The target was flavin reductase from Gemella.

Target sequence: MFGENKVEINTTKLYYGFPVILVGYKDDKFKYNATTTSSSYTLGNTITICLRSDSCSAKYIKKYREFSVNLPCDNLMTEIEICGFFSNHNKLQQADLPYTIGKYTDTPLIDECFLSLECVVNKIVEDSGYTHIIGEIKRRLVDNKLLSEDGTLLGDKVRTVHFVGDSDKRVYRFLKEETASLGDFVEDGTSSCS

Starting nanobody, numbered sequentially along its chain: DVQLVESGGGLVQPGGSLRLSCAASGFTFSDVIMGWFRQAPGKEREFIGAIGPSGKVAYYADSEQGRFTISRDNSKNTLYLQMNSLRPEDTAVYYCAKAKLDDFPIDEPKDYDYWGQGTLVTVSS

Co-folded model of the target and the binder:
């Protein structure tokens, strides 16, 4: 029943289904720290993340020009909220999140996240109180349960957590178990006379 | 308009208990994270804790020692702070606040867009 009657909404922020990520970074006070955000995307060998310009994470990523991106499943909801809700804390310690230091970066790779990226900053854009960070992906790590025998990512096993909502109310959404293959929804336009 | 009105402050002896209330109006109370802060004379506003929209989970500052409990009653649009084992250093103006949810952090004053006028709690013998 969608698409028949739209109305205007007036909101300062709209989340229409963004994956939740944990950004790992070097922190002068705590050595390594993490923060929760959802504004990100990848294109080719690049990733863009967006952070508040006044955050400790933005400050330290601008200083050290390295960061990690770590994707949690729904078994880490408490840790997601700890890393998101508190400022000026050692959130890796507070959330009891074990981590490994990167091979190419001095950043924490969160062991319990199913996917980790090591990133170096390529470009930073400041706009309207937000810091947009474009990084080059130096290394991709994924839990081996998410790889087929020939090294293909098992997309049907990937279970990201998503934000949906606005400035007044926000919910987590979780992916359905059901999947479809690319191309399943386009009818075969070729037919045989035989 | 959003309105938050604290009540229940007053004079209490050390070791005593006090329950603060915050009456909310002008928004869908059950949809938002609510927080409690306090400000002692000459100090900055200090985060005490916050509570999720359903009231099932509350988050407290690391400095909290388990003496305070945050709750809410969504049928009455009311936020509560139960304070036990009060000490003279708990003397402060106590504020309730509505989280703005622009960003993730909820533990600093800038994370909140509406505030009550505060209620004074004085702990002295």
């Amino acid at each position: 029943m969608f698409g028949e009657n739209k109305v205007e909404i007036n909101t300062t922020k709209l989340y229409y289904g963004f994956p939740v990520i944990l950004v790992g970074y070097k922190d002068d006070k705590f050595k390594y720290n993490a923060t929760t955000t959802s504004s990100s995307y990848t294109l080719g060998n690049t990733i863009t993340i967006c952070l508040r310009s006044d955050s400790c994470s933005a400050k330290y990523i601008k200083k050290y020009r390295e960061f990690s991106v770590n994707l949690p499943c729904d078994n880490l909801m408490t840790e997601i909220e700890i890393c998101g809700f508190f400022s000026n804390h050692n959130k890796l310690q507070q959330a009891d999140l074990p981590y490994t230091i990167g091979k190419y970066t001095d950043t924490p790779l969160i062991d319990e996240c199913f996917l980790s990226l090591e990133c170096v900053v390529n470009k930073i854009v400041e706009d309207s109180g937000y810091t947009h960070i474009i990084g080059e992906i130096k290394r991709r790590l994924v839990d081996n349960k998410l790889l087929s025998e020939d090294g293909t990512l098992l997309g049907d096993k990937v279970r990201t957590v998503h934000f949906v909502g606005d400035s007044d109310k926000r919910v987590y959404r979780f992916l359905k178990e059901e999947t479809a293959s690319l191309g399943d929804f386009v009818e075969d336009g070729t037919s045989s006379c035989s | 308009d959003v309105q938050l009105v604290e009540s229940g402050g007053g004079l209490v002896q050390p070791g005593g208990s006090l329950r603060l209330s915050c009456a909310a109006s002008g928004f869908t109370f059950s949809d938002v994270i609510m927080g409690w802060f306090r400000q002692a004379p000459g100090k900055e506003r200090e985060f005490i804790g916050a509570i999720g929209p359903s009231g099932k989970v509350a988050y407290y500052a690391d400095s909290e020692q388990g003496r305070f409990t945050i709750s809410r009653d969504n049928s009455k649009n009311t936020l509560y702070l139960q304070m036990n084992s009060l000490r003279p250093e708990d003397t402060a103006v106590y504020y309730c606040a509505k989280a703005k949810l622009d960003d993730f952090p909820i533990d600093e004053p800038k994370d909140y867009d509406y505030w009550g006028q505060g209620t004074l709690v004085t702990v002295s013998s």

All structures and binding effects here were predicted, not measured, and could be mistaken.

## Step 1: Positions 59, 102 and 103

The starting nanobody, the first reference for comparison, received three mutations: Y to R at position 59, D to I at position 102 and D to E at position 103. Y59, in the CDR2 loop, had hydrogen-bonded to target E81 and rested against F85 and F86. In CDR3, D102 had hydrogen-bonded to target T12, K13 and Y15, while D103 formed salt bridges with K13 and R52.

Compared with the reference, this binder showed a loss of predicted affinity and was dropped. It had no reliable pose, and no single mutation could be blamed.

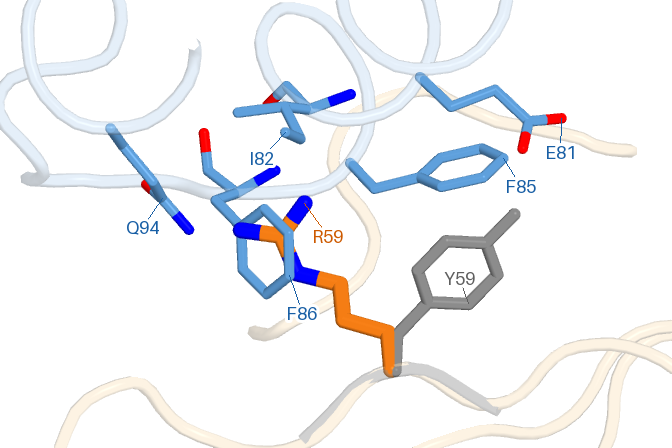
Y to R at position 59, overlaid on the reference pose, with the old side chain gray, the new one orange and target residues, including E81, F85 and F86, blue. Here and below, any dashes link polar atoms that lie close in one sampled model; only those that persist from model to model count as bonds in the text.

## Step 2: Position 106

The mutation I to V at position 106 shortened a CDR3 residue that lay against target F85 and shared a backbone hydrogen bond with it.

Under this mutation, predicted affinity went down, so I106 stayed. The new pose was uncertain, but valine keeps the same backbone groups, suggesting that isoleucine's extra carbon mattered for packing.

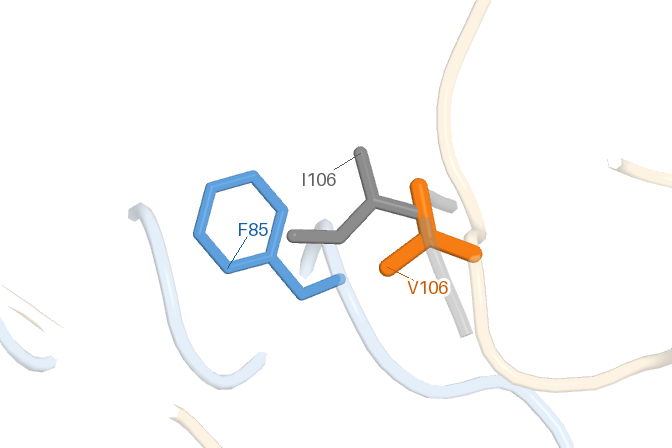
I to V at position 106, beside target F85.

## Step 3: Position 59

Next, Y to D at position 59 replaced the tyrosine that met target E81, F85 and F86.

The prediction flagged an affinity loss, and the mutation was discarded. No dependable pose emerged. Aspartate may have suffered both from lacking a ring and from bringing negative charge near target E81.

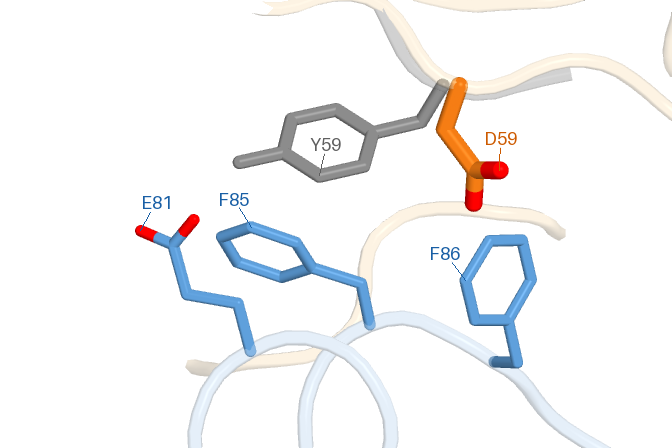
Y to D at position 59, overlaid on the reference pose near target E81, F85 and F86.

## Step 4: Positions 101, 104 and 107

This step combined L to Y at position 101, F to Y at position 104 and D to E at position 107. The backbone of L101 had hydrogen-bonded to target R170. F104 had nestled among target T36, T37, G84, F85 and F163, while D107 touched F86 and hydrogen-bonded to S87.

Against the reference, the variant showed a large loss of predicted affinity and was set aside. Without a trustworthy pose, contacts could not explain why.

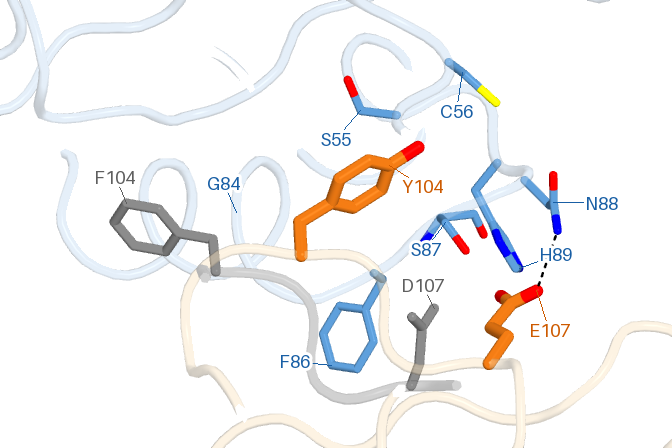
F to Y at position 104 and D to E at position 107, with target residues including G84, F86 and S87.

## Step 5: Position 107

The mutation D to H at position 107 removed the aspartate that hydrogen-bonded to both the side chain and backbone of target S87.

With histidine there, computed affinity fell sharply, and D107 was retained. The binder could not be placed reliably. A bulkier, mostly neutral ring probably could not reproduce the small carboxylate's bonding geometry.

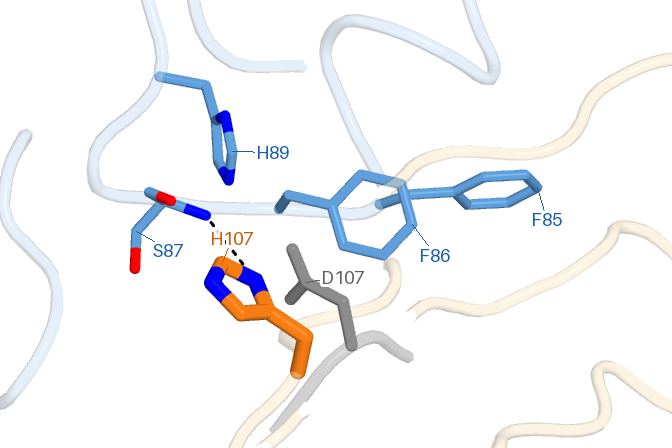
D to H at position 107, near target F85, F86, S87 and H89.

## Step 6: Position 104

Here, F to Q at position 104 put a flexible amide where a ring had sat among target T36, T37, G84, F85 and F163.

This registered as a predicted affinity loss, leaving the reference unchanged. Glutamine's contacts were uncertain, but a polar side chain was plausibly a poor partner for the pocket's two phenylalanines.

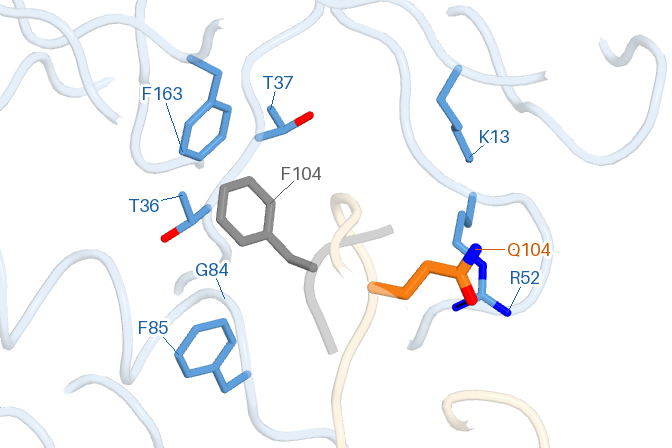
F to Q at position 104, with target residues including T36, T37, F85 and F163.

## Step 7: Position 59

The mutation Y to I at position 59 exchanged the tyrosine contacting target E81, F85 and F86 for a branched hydrocarbon.

Relative to the reference, the binder lost predicted affinity, so Y59 remained. No convincing pose was found. With aspartate and isoleucine both faring worse, the site seemed to prefer tyrosine's flat ring, its hydroxyl or both.

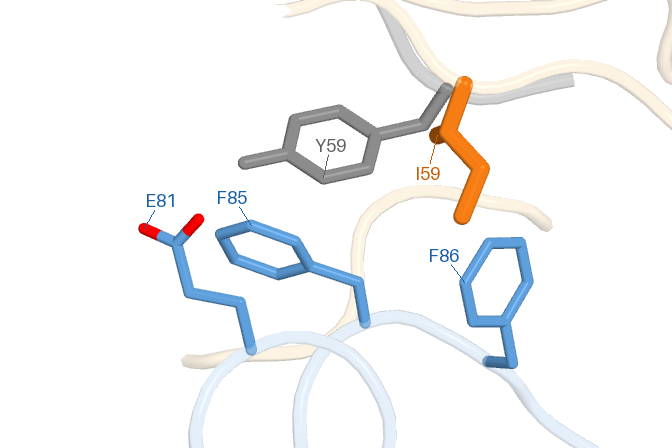
Y to I at position 59, overlaid on the reference pose beside target E81, F85 and F86.

## Step 8: Position 104

This time F to Y at position 104 came alone, adding a hydroxyl to the ring surrounded by target T36, T37, G84, F85 and F163.

Predicted affinity held about steady, and the reference was kept. Tyrosine preserved most of the packing and hydrogen-bonded to target Y172, but lost T37. Binder D62 also lost its hydrogen bond to target H89, so gains and losses may have cancelled. This mutation alone therefore did not account for step 4.

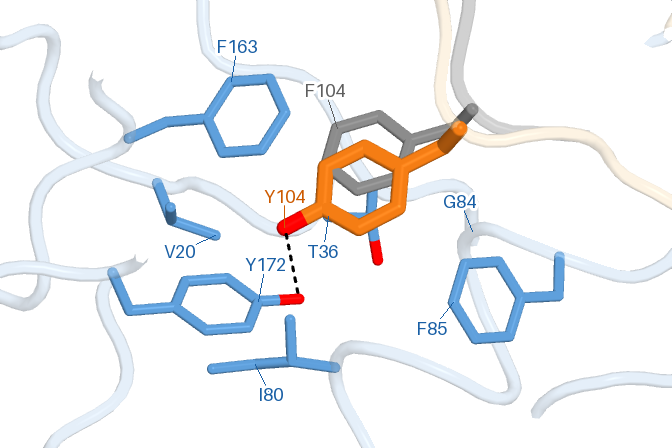
F to Y at position 104, among target residues including V20, F85, F163 and Y172.

## Step 9: Position 31

In CDR1, D to L at position 31 replaced an aspartate that leaned against target K169 and formed a salt bridge with it.

The calculation flagged weaker binding, and the mutation was not kept. Although the pose was unresolved, leucine cannot pair with lysine's charge, making the missing salt bridge a likely cause.

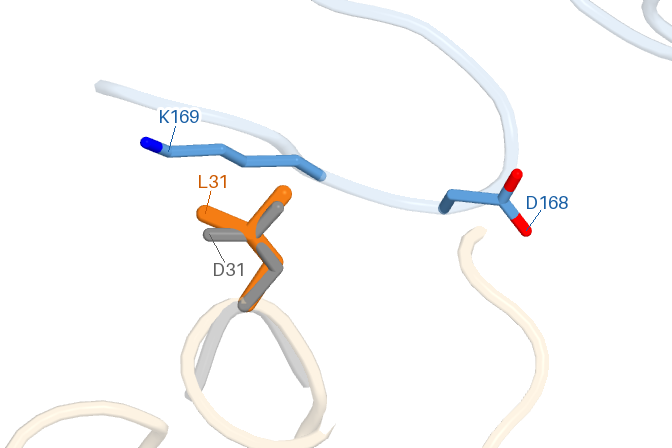
D to L at position 31, overlaid on the reference pose near target D168 and K169.

## Step 10: Position 104

The mutation F to I at position 104 swapped the ring between target T36, T37, G84, F85 and F163 for an aliphatic side chain.

Compared with the reference, this binder showed lower predicted affinity and was dropped. Its placement was uncertain. Hydrophobicity alone appeared insufficient, perhaps because isoleucine lacks an aromatic ring's reach and broad face.

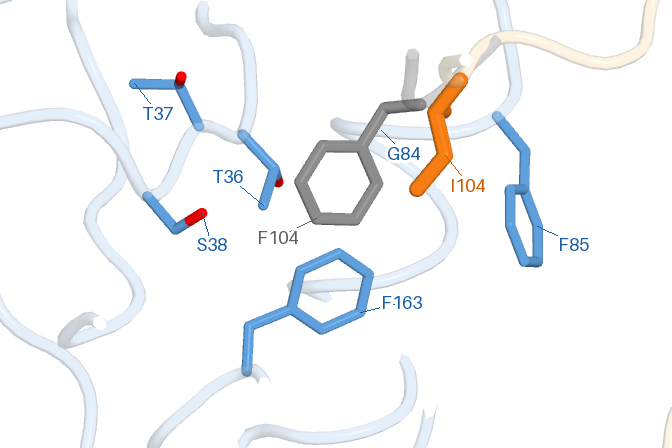
F to I at position 104, with target T36, T37, S38, G84, F85 and F163.

## Step 11: Positions 100, 103 and 105

Three mutations came together: K to S at position 100, D to E at position 103 and P to R at position 105. K100 had only grazed target S167, D103 had formed salt bridges with target K13 and R52, and P105 had rested against that same arginine.

Under these mutations, predicted affinity rose greatly, and the variant became the reference. S100 hydrogen-bonded to target K13, and E103 traded the salt bridges for a hydrogen bond to the backbone of target R52. R105 gained a salt bridge with target D54 and a backbone hydrogen bond with G84, despite lying near the positive R52.

Elsewhere, binder V32 met target D168, while binder I33 left target F85. The new polar contacts plausibly outweighed the losses, though no mutation could be credited individually.

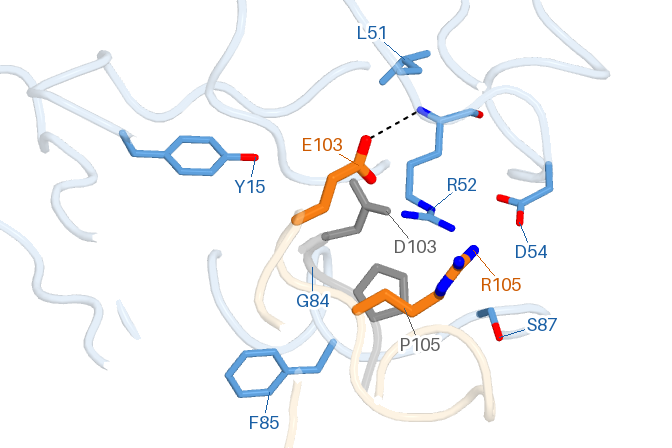
D to E at position 103 and P to R at position 105, with target residues including R52, D54 and G84.

## Step 12: Position 104

The mutation F to W at position 104 enlarged a ring that now touched target V20, T36, T37, G84, F163 and Y172.

The prediction flagged an affinity gain, and this binder became the reference. Tryptophan kept those neighbors, added target S38, E81 and F85, and hydrogen-bonded to Y172. Nearby, binder D102 gained a salt bridge with target K13, and binder E103 exchanged its bond to target R52 for one to T37. The larger ring probably filled the pocket more completely than phenylalanine or tyrosine.

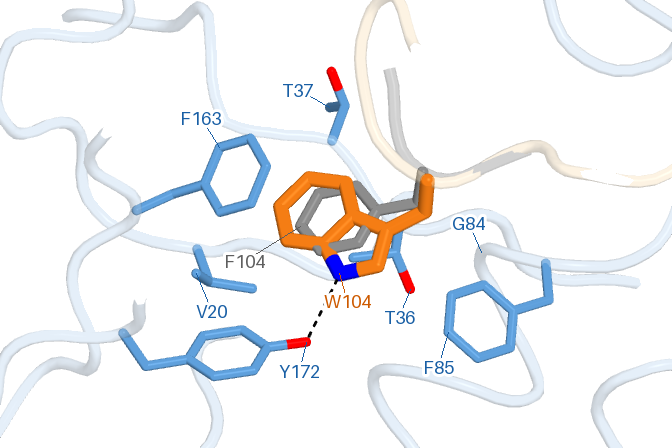
F to W at position 104, among target V20, T36, T37, G84, F85, F163 and Y172.

## Step 13: Positions 101, 102 and 104

This step joined L to H at position 101, D to M at position 102 and W to T at position 104. L101 had bonded through its backbone to target R170, and W104 had occupied the aromatic pocket. D102 had made salt bridges with target K13 and R52 and hydrogen bonds with Y15, Y130 and R170.

Against the reference, the variant showed a large loss of modelled affinity and was discarded. All three new residues made only glancing contacts, and binder K98 lost its salt bridge with target D168. Several anchors had apparently loosened together, so their individual costs were unclear.

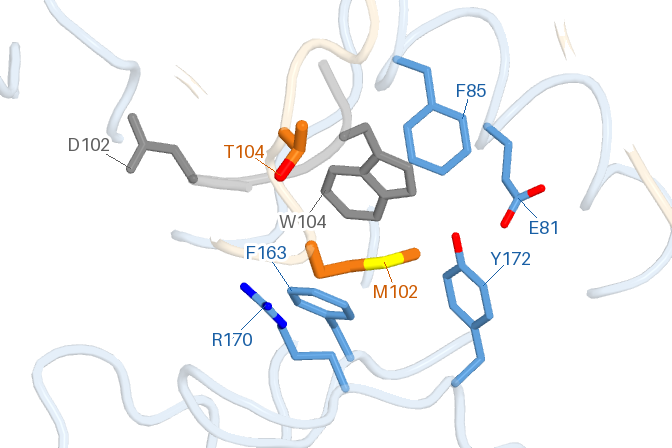
W to T at position 104 and D to M at position 102, with the reference binder overlaid on the new pose near target F85, F163 and R170.

## Step 14: Position 102

The mutation D to A at position 102 removed the carboxylate that paired with target K13 and R52 and hydrogen-bonded to Y130.

With alanine, expected affinity went down, so D102 stayed. A102 merely rested against target R52, and binder E103 lost a hydrogen bond to the backbone of target S38. The aspartate likely both matched the local positive charge and helped position its neighbor.

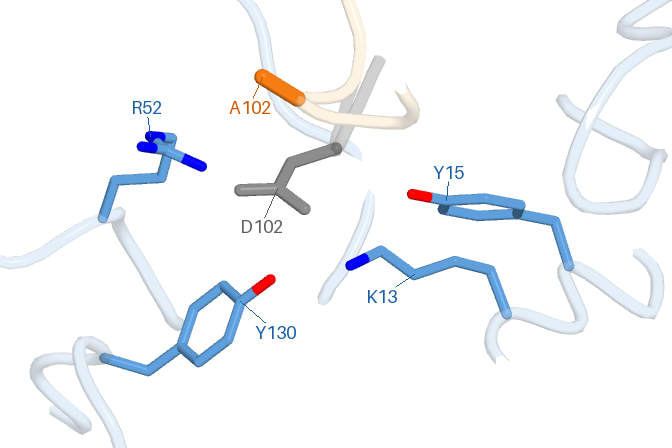
D to A at position 102, near target K13, Y15, R52 and Y130.

## Step 15: Position 101

Next came L to P at position 101, where leucine's contact had been a backbone hydrogen bond to target R170.

This registered as a predicted affinity gain, giving a new reference. Proline kept that bond. Binder S100 and E103 gained hydrogen bonds to the backbones of target S167 and S39, respectively, although target K13 lost a hydrogen bond from S100 and its salt bridge with D102. Proline restricts backbone rotation and may have steadied a loop shape suited to the site.

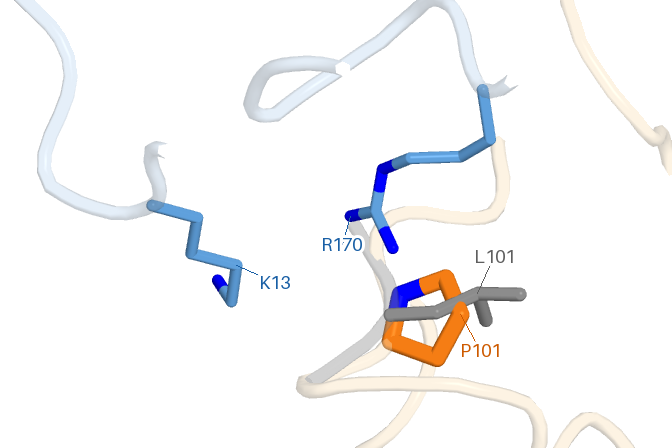
L to P at position 101, beside target K13 and R170.

## Step 16: Position 103

The mutation E to V at position 103 replaced a glutamate that hydrogen-bonded to target T37, S38 and S39 and, through its backbone, to R170.

Relative to the reference, the binder suffered a steep loss of predicted affinity and was dropped. Valine only brushed target Y15, T36, T37 and F163. Being short and nonpolar, it presumably left the hydroxyl and backbone groups around target S38 without a partner.

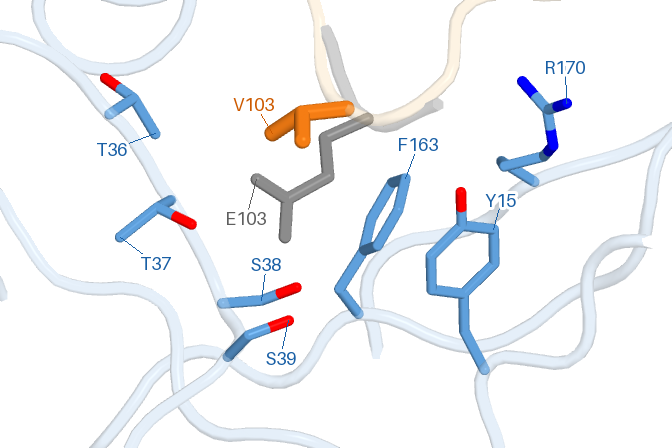
E to V at position 103, with target residues including T37, S38, S39 and R170.

## Step 17: Position 101

The mutation P to W at position 101 put a large aromatic residue in place of the proline whose backbone bonded to target R170.

Under this mutation, predicted affinity dropped sharply, and P101 was retained. The backbone bond survived, but binder E103 shifted from target T37 toward R52, while binder D102 exchanged packing against target R52 for K13. Added bulk, lost rigidity or both may have disturbed these neighbors.

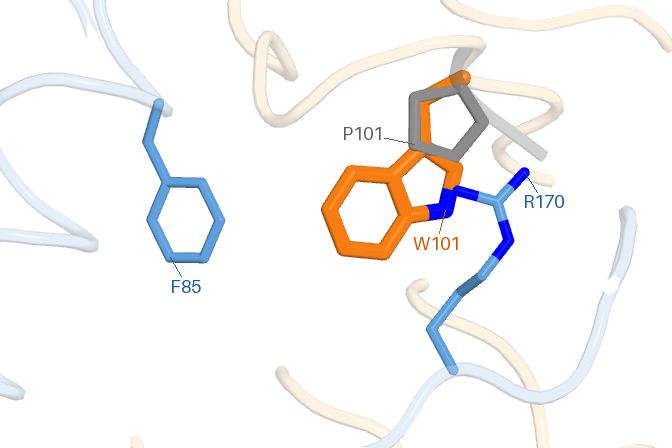
P to W at position 101, near target F85 and R170.

## The resulting design

The best design was the reference from step 15, predicted to bind far better than the start. It carried K to S at position 100, L to P at position 101, D to E at position 103, F to W at position 104 and P to R at position 105.

Final sequence: DVQLVESGGGLVQPGGSLRLSCAASGFTFSDVIMGWFRQAPGKEREFIGAIGPSGKVAYYADSEQGRFTISRDNSKNTLYLQMNSLRPEDTAVYYCAKASPDEWRIDEPKDYDYWGQGTLVTVSS

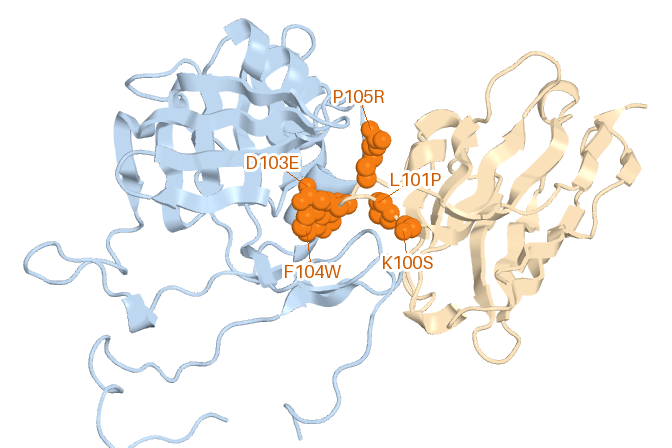
The whole final complex, with the target pale blue, the binder pale orange and side chains that differ from the start as orange spheres.

The predictions favored an interface carried by CDR3, with a large aromatic residue at position 104, preferably tryptophan, in the pocket lined by target F85, F163 and Y172. Beside it they favored two acids: D102 facing target R52 and Y130, and E103 reaching target T37, S38 and S39. Proline suited position 101. S100 and R105 added polar contacts, though neither was tested alone.

Around that core, the predictions favored keeping binder Y59 and I106 against target F85, D107 bonded to target S87, and D31 paired with target K169. They argued against nonaromatic residues at positions 59 and 104, nonpolar replacements for the acids at 31, 102 and 103, a shorter side chain at 106, and bulky aromatic rings at 101 or 107.